# Recognition of a toxin-antitoxin repressor by a helical minibinder

A histidine stands out on one helix of the target, offering a ring that can both nestle against nonpolar side chains and form hydrogen bonds. The target is an Actinomycetes protein, the cytotoxic translational repressor of a toxin-antitoxin stability system, and its partner is a 93-residue minibinder. Every binding verdict here is computed from predicted structures, and neither is measured.

Target sequence: MKYPPATRVDHEKFCLTEQWTRRKTSTGKTGTQHHNYELGLPDGRVLLTRISHPINREDYGVALWNHILRGQLEVTNEDFWNCVKSKILPDRGFAQKDVANAIPSDVVNILVNKFHVAEQEVRRITAIEAVTLMSNLFAEEISKRTDNSGQ

Starting binder sequence: SKYKKLVEEFFEFIENEDDMDDKIEAYFDLLDKIKDDEKLSKGLEEFFYDYEALFNSVEDLKYYYGADPETVKKADSVAEAYMKLGKKELLAL

Predicted starting complex, target first:
């Protein structure tokens, strides 16, 4: 069964319905503004989603929308539309709430799965420390891969 | 590789685009066009996952965490350097 892509209005309605916390609006170098939302998960991760201004009724492209669903919202199309249309909150399968460090989900995944930082070590640091660690590890990786690839 | 021009055009686009949604659309457009080359496709997927995280982390440091300008600048330079490395490596495939 296929679902149509959402609009930016639907995307924001999902965030408001599930009670995501609105972050400060960010602005790109060409003046593009984003509405930023975060959701703390029971396992201590934070989901982040960004909605480009203007918040309008233009459809997201199918590939972009699926990326947002899987990568930012971590819900199925069915869960998304049940939430938007029927106010049925998604169930991501958590059994019990963990103590949260508010670290973005993609940062946790990179630290643990790409850089093999022990999960217990990630749980002991703050979000700014985690982002900074990820950036530093990429700087080391870039240096190594640049040296190995030659000029 | 037969996709060198498409890869070059993709990187030129994302270098000059500041809207992550538009970068994501360009990424999926490229991925669809190169899908018969498994090595290039996997390389592009690995690159873009990391790049998206690095790019968004710069904005988080600046707008959400209130990091000092030097911390933001350092993170931004890492994201830019990773993009340049990804371009070089993917063009070599």
């Amino acid at each position: 069964m296929k679902y149509p892509p959402a609009t930016r209005v639907d995307h924001e309605k999902f965030c408001l319905t599930e009670q995501w916390t609105r972050r400060k609006t960010s602005t790109g170098k060409t003046g593009t503004q984003h509405h930023n939302y975060e959701l703390g998960l029971p396992d201590g991760r934070v989901l982040l989603t960004r909605i480009s201004h203007p918040i309008n009724r233009e459809d997201y492209g199918v590939a972009l929308w699926n990326h947002i669903l899987r990568g930012q919202l971590e819900v199925t199309n069915e869960d998304f539309w049940n939430c938007v249309k029927s106010k049925i909150l998604p169930d991501r399968g958590f059994a019990q709430k963990d103590v949260a460090n508010a670290i973005p989900s993609d940062v946790v995944n990179i630290l643990v799965n790409k850089f093999h930082v022990a999960e217990q070590e990630v749980r002991r640091i703050t979000a700014i420390e985690a982002v900074t660690l990820m950036s530093n590890l990429f700087a080391e990786e870039i240096s190594k891969r640049t040296d190995n690839s030659g000029q | 590789s037969k996709y060198k021009k498409l890869v070059e055009e993709f990187f030129e686009f994302i270098e000059n685009e500041d809207d992550m949604d538009d970068k994501i659309e360009a990424y999926f457009d490229l991925l669809d066009k190169i899908k018969d080359d498994e090595k290039l496709s996997k390389g592009l997927e690995e690159f873009f996952y990391d790049y998206e995280a690095l790019f968004n982390s710069v904005e988080d440091l600046k707008y959400y965490y209130g990091a000092d300008p030097e911390t933001v600048k350092k993170a931004d330079s890492v994201a830019e350097a990773y993009m340049k490395l990804g371009k070089k490596e993917l063009l070599a495939l």

Binder helix 2 lies beside that histidine, H67. Helix 3 reaches target residues from R23 to F138, and helix 4 follows the target's C-terminal helix. Each variant is built on the best design so far and compared with it.

## Along binder helices 3 and 4

In Y49T+A75Y, binder Y49 starts out touching target I110 and hydrogen bonding to N109, while binder A75 grazes target S135. The predicted verdict is an equivalent binder. T49 hardly reaches target I110, whereas Y75 meets S135 and hydrogen bonds to T132. A loss and a gain may cancel, or neither may matter much. The starting design stays.

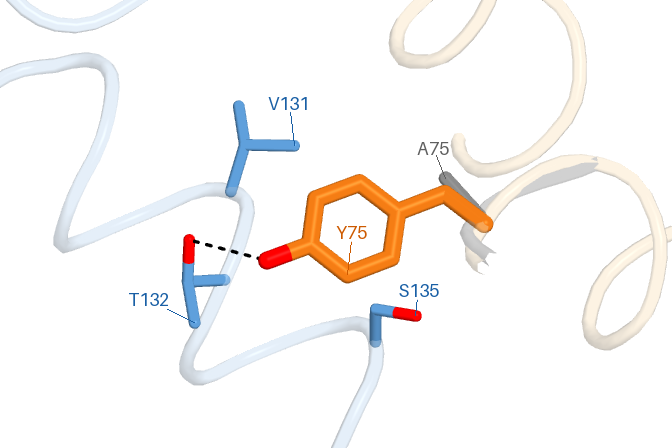
A75Y near target V131, T132 and S135, with the old side chain gray, the new one orange and target residues blue. Here and below, any dashes link polar atoms that lie close in one sampled model; the text follows the consensus of the predictions, so the two can differ.

L61Y+K88L replaces a binder leucine lying against target I128 and V131, and a lysine that hydrogen bonds to target S149. This variant is predicted to bind much like the starting design. Y61 keeps both nonpolar neighbours and hydrogen bonds to target T132, while L88 finds no lasting partner. Their separate effects are unresolved, and neither is kept.

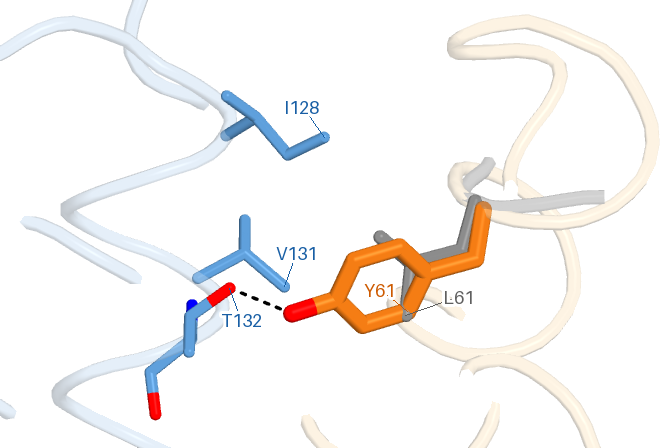
L61Y beside target I128, V131 and T132.

E89D shortens the binder glutamate that forms a salt bridge with target R145. Computed affinity stays level. Aspartate makes the same bridge, suggesting that this pairing tolerates either length of acid. The binder retains E89.

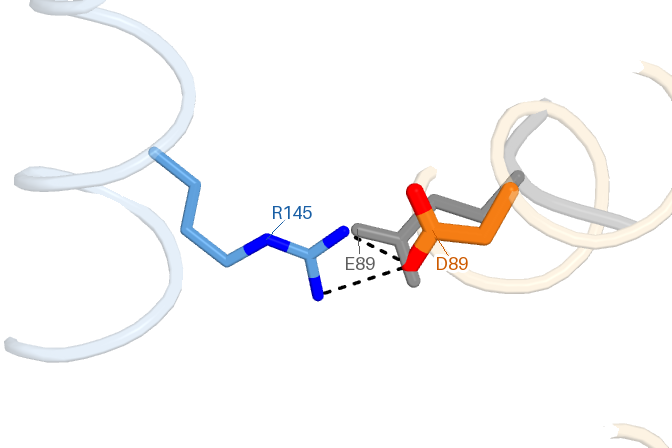
E89D beside target R145.

Y49P removes the binder tyrosine that contacts target N109 and I110. The change is expected to leave the binder better able to bind. Proline makes no persistent contact with the target. Elsewhere, binder D19 meets target T32, while binder A53 and K74 lose contacts. These shifts do not explain the gain, though proline might bend helix 3 favorably. Y49P is carried forward.

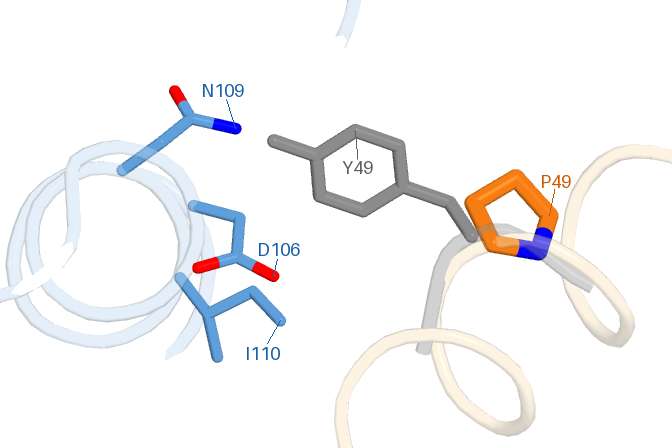
Y49P near target D106, N109 and I110.

## The middle of the interface

E52K reverses the charge of a binder glutamate that rests against target H67 and hydrogen bonds to it. The bottom line is far poorer predicted binding. K52 has no stable partner and the binder shifts, with its D18 losing contacts to the target loop at G28 to T30. New contacts with target R50 and H34 appear not to compensate. A likely reason is that lysine cannot accept a hydrogen bond from histidine as a carboxylate can. E52 stays.

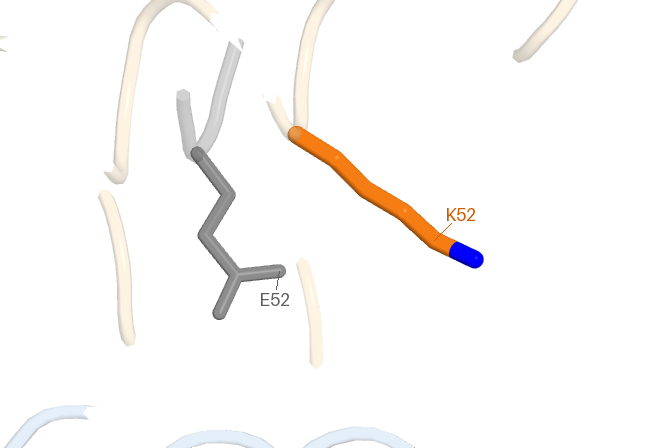
E52K, with the old binder laid onto the new pose and no target residue near enough to draw.

L54E+L85G replaces binder leucines that touch target F138 and target I142 and R145, respectively. The computed verdict is a severely impaired binder. No reliable bound arrangement emerges, so new contacts cannot be assigned. A charge beside phenylalanine and a glycine within a helix are both plausible costs, but this variant cannot separate them. Both changes are dropped.

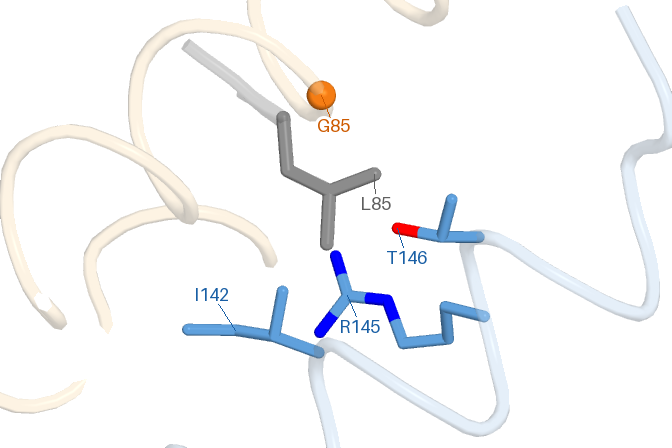
L85G near target I142, R145 and T146, with the variant laid onto the earlier design's pose.

S57D changes a small binder residue that only brushes target V107, V131 and M134. The variant is modelled as binding much more loosely. Aspartate presses against V131 and M134, and binder D18 again loses loop contacts. The carboxylate probably sheds water among nonpolar groups that offer no hydrogen bonds in return. S57 is retained.

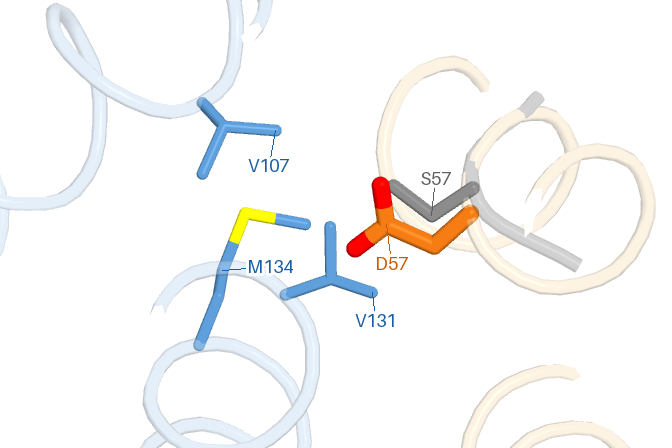
S57D among target V107, V131 and M134.

## Aromatic contacts and their neighbours

Y63F takes the hydroxyl from a binder tyrosine that lies along target S26 and T27 and hydrogen bonds to the T27 backbone. Predicted affinity falls. Phenylalanine touches the same residues but lacks the bond, which suggests that the hydroxyl helps hold this loop. Y63 stays.

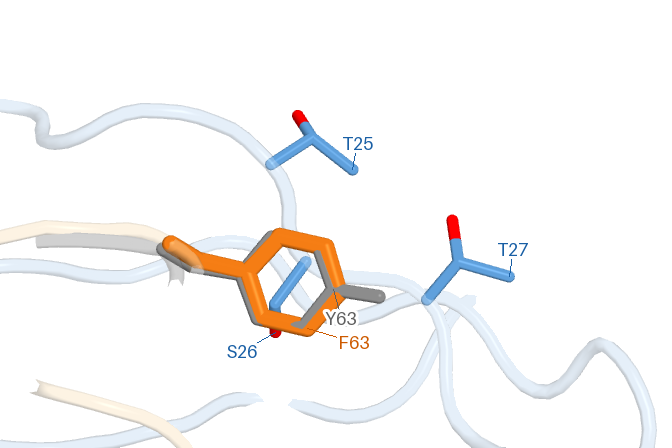
Y63F beside target T25, S26 and T27.

Y82Q replaces a ring on binder helix 4 that sits against target F138 and I142. The change is expected to leave the binder less able to bind. Glutamine only skims I142, and several contacts elsewhere rearrange. A flexible amide probably covers this hydrophobic patch less well than a broad ring, and the change is set aside.

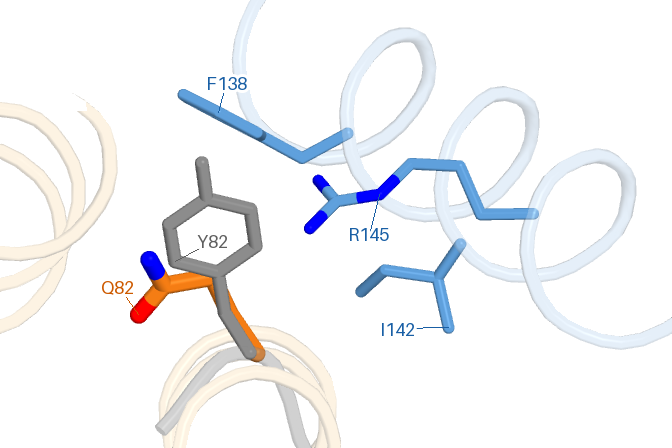
Y82Q near target F138, I142 and R145.

F28L+A81K alters a binder phenylalanine touching target A63 and H67 and an alanine touching target I142. The net prediction is poorer binding. Both new side chains keep those partners, although binder D18 loses loop contacts. Leucine may fit the histidine less well, or lysine may suit the nonpolar I142 poorly, but neither is tested alone. The pair is not kept.

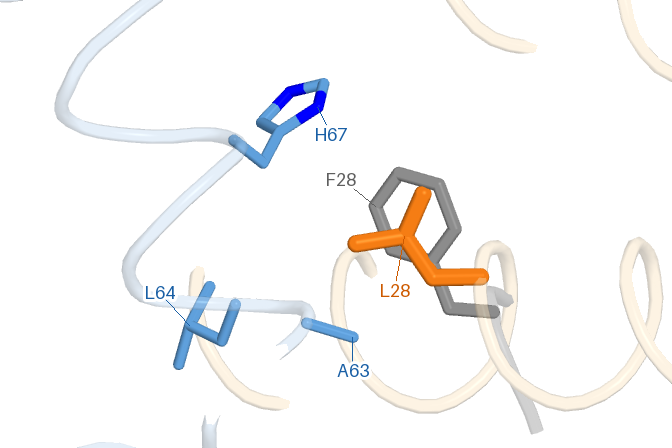
F28L beside target A63, L64 and H67.

L54M exchanges the binder leucine against target F138 for another hydrophobic residue. The predicted verdict is a greatly impaired binder. The complex cannot be modelled with confidence, leaving no contacts to explain the loss. Together with the earlier variant containing L54E, this suggests that leucine's branched shape matters as well as its nonpolar character. L54 remains.

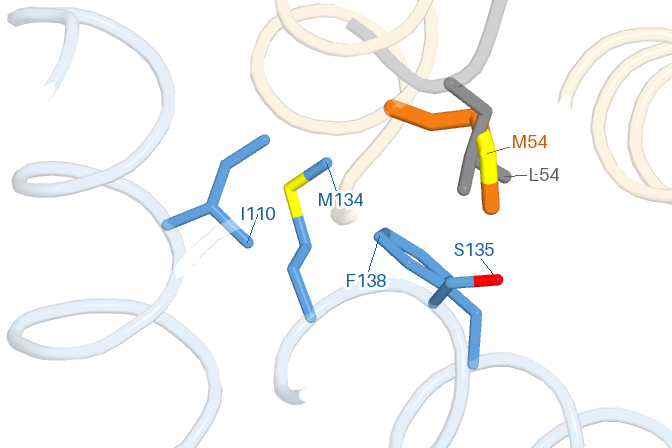
L54M near target I110, M134, S135 and F138, with the variant laid onto the earlier design's pose.

## Binder helix 2 and the flanks of the site

D18I replaces a binder loop aspartate that touches target G28 and hydrogen bonds to the K29 backbone, T30 and T32. The variant is predicted to bind about as tightly as the best design so far. Isoleucine gives up that network and rests against target Q33. The network thus seems dispensable, so its disruption probably does not explain the earlier losses by itself. D18 stays.

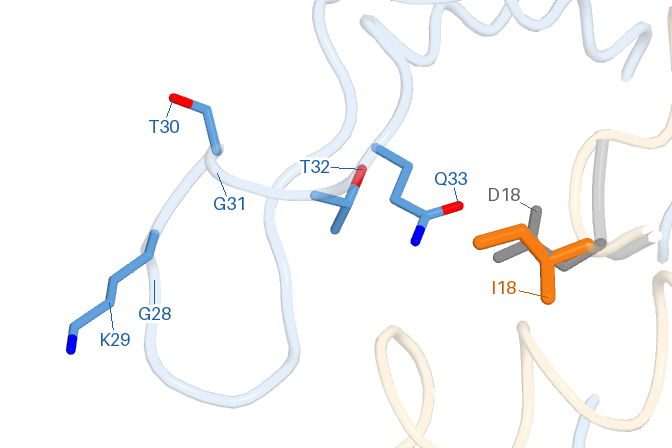
D18I beside the target loop from G28 to Q33.

D21Y enlarges a residue on binder helix 2 that touches target L64. Computed affinity rises. The tyrosine settles among target R50, Y60, L64, I68 and Q72, hydrogen bonding to the R50 backbone and to Q72, while binder D18 loses loop contacts. The ring likely fills a pocket that aspartate leaves open, placing a hydroxyl within reach of its polar groups. D21Y is carried forward alongside Y49P.

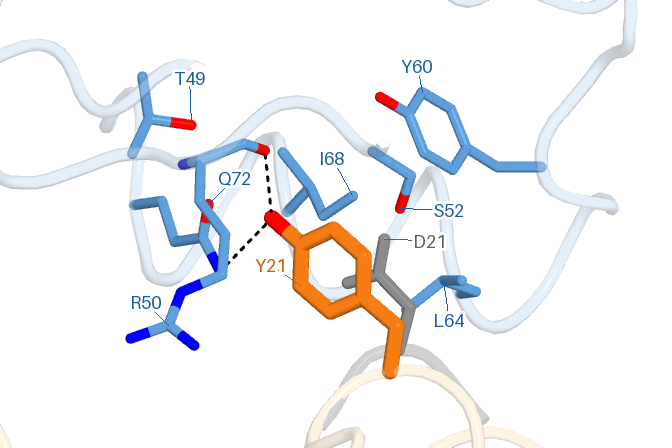
D21Y among target R50, Y60, L64, I68 and Q72.

K74Y changes a lysine on binder helix 4 that makes only glancing contact with target S135 and N136. The binder is expected to be less able to bind. Y74 leans on S135 and hydrogen bonds to N136, but binder A53 and V78 lose touch with target M134 and A139, respectively. The bulky ring may win its contacts at the expense of nonpolar fit nearby. K74 is retained.

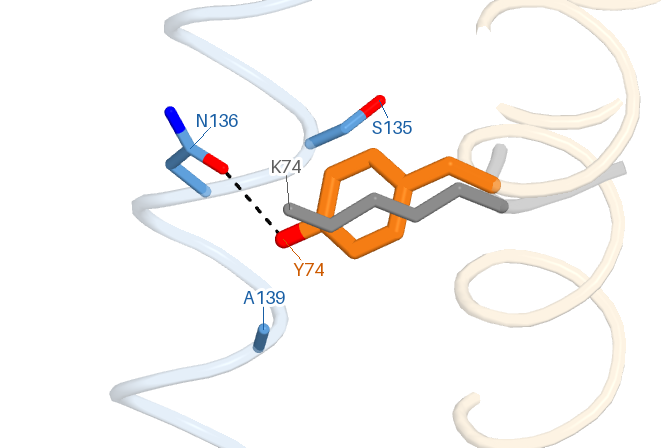
K74Y near target S135, N136 and A139.

In M20T+F28Y, the binder methionine initially grazes target R50, and the phenylalanine lies against target A63 and H67. The bottom line is improved predicted binding. T20 sits against R50, while Y28 preserves the ring contacts and adds hydrogen bonds to target H67 and R70. The added hydroxyl is an attractive explanation, but the credit cannot be divided. Both changes are carried forward.

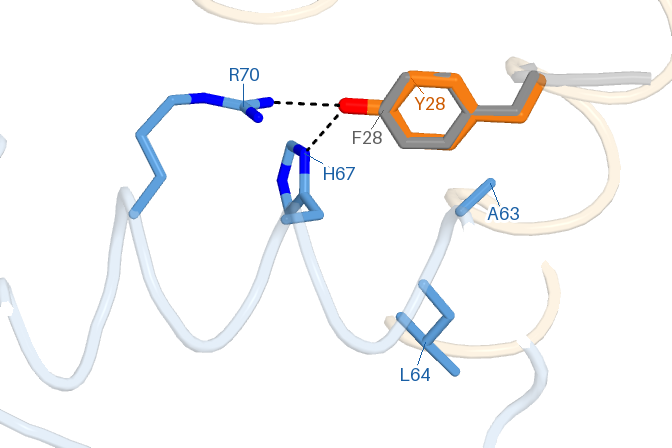
F28Y beside target A63, L64, H67 and R70.

## Beside the target's strands

Y64E replaces a binder tyrosine that lies along target R23, K24 and T25 and hydrogen bonds to N36. The computed verdict is a much weaker binder. Glutamate loses those contacts and comes close to target E38. Although the loop's basic residues might seem to invite an acid, repulsion from E38 and loss of the ring probably outweigh any attraction. Y64 stays.

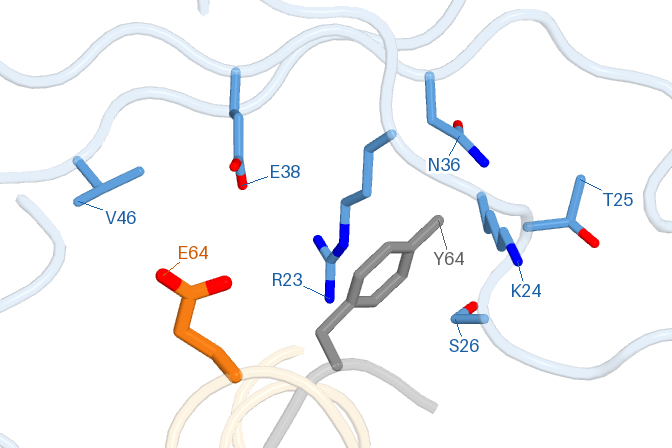
Y64E near target R23, K24, T25, N36 and E38.

Y21L changes the binder tyrosine that now touches target H34, Y60, L64 and I68 and hydrogen bonds to Q72 and the R50 backbone. This variant is predicted to bind far more loosely. Leucine makes only faint contact with target R50, I51, S52, L64 and Q72. Hydrophobicity alone seems insufficient without tyrosine's reach and polar tip, and the change is discarded.

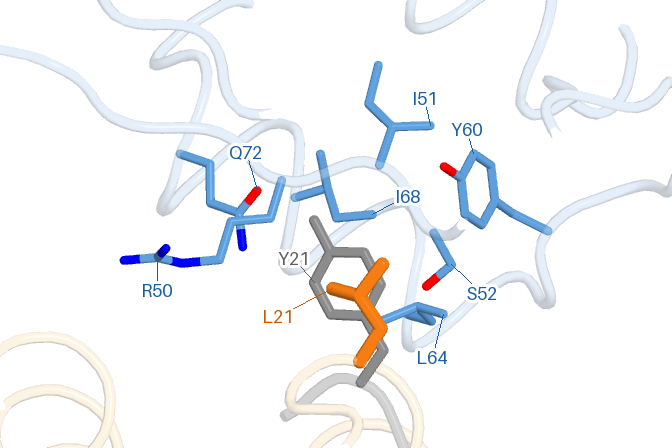
Y21L among target R50, I51, S52, L64 and Q72.

Y21D returns that same pocket-filling binder tyrosine to the starting aspartate. Relative to the best design so far, predicted affinity falls steeply. D21 touches target L64 and hydrogen bonds to S52 but leaves the rest of the pocket unengaged, and a restored salt bridge from binder D60 to target R50 does not make up the difference. Both replacements point to a need for a long ring with a hydrogen-bonding end. Y21 is kept.

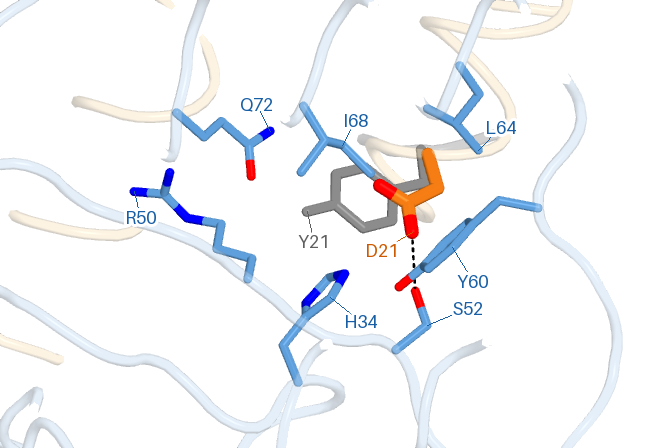
Y21D among target H34, R50, S52, Y60, L64, I68 and Q72.

## The interface as a whole

The best design overall is M20T+D21Y+F28Y+Y49P. It is predicted to bind far better than the starting design, with a confidently modelled interface.

Final binder sequence: SKYKKLVEEFFEFIENEDDTYDKIEAYYDLLDKIKDDEKLSKGLEEFFPDYEALFNSVEDLKYYYGADPETVKKADSVAEAYMKLGKKELLAL

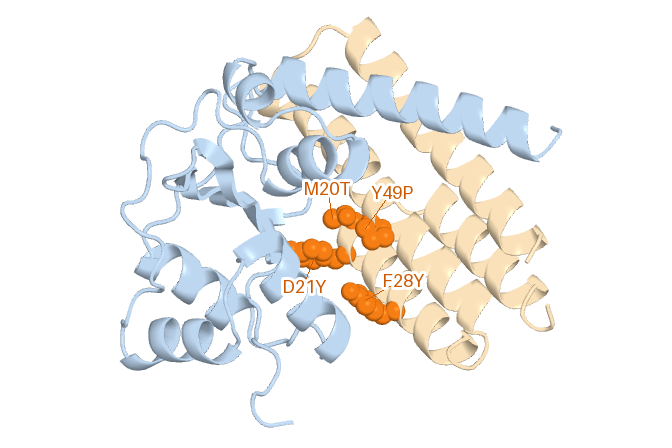
The final complex, with the target pale blue, the binder pale orange and side chains that differ from the start shown as orange spheres.

The predictions favor tyrosine where this target offers a surface for a ring beside a hydrogen-bond partner. The clearest cases are binder position 21, in the pocket bounded by target R50, L64 and Q72, and binder positions 63 and 64, along the target loop that includes T25 and S26. Around target H67 they favor binder E52 and Y28, the latter supported only in combination with binder T20.

On the target's hydrophobic face, the predictions favor leucine at binder position 54 and an aromatic ring at 82, both against target F138, and small, neutral serine at binder position 57 beside target V131. Proline is preferred at binder position 49 for reasons the contacts leave unclear, while binder positions 18 and 89 tolerate the replacements tried.

The predictions argue against an acid near target V131 or E38, a lysine in place of binder E52, and even a swap of binder L54 for methionine. They also discourage added bulk at binder position 74, where a new hydrogen bond comes with the loss of nonpolar contacts elsewhere.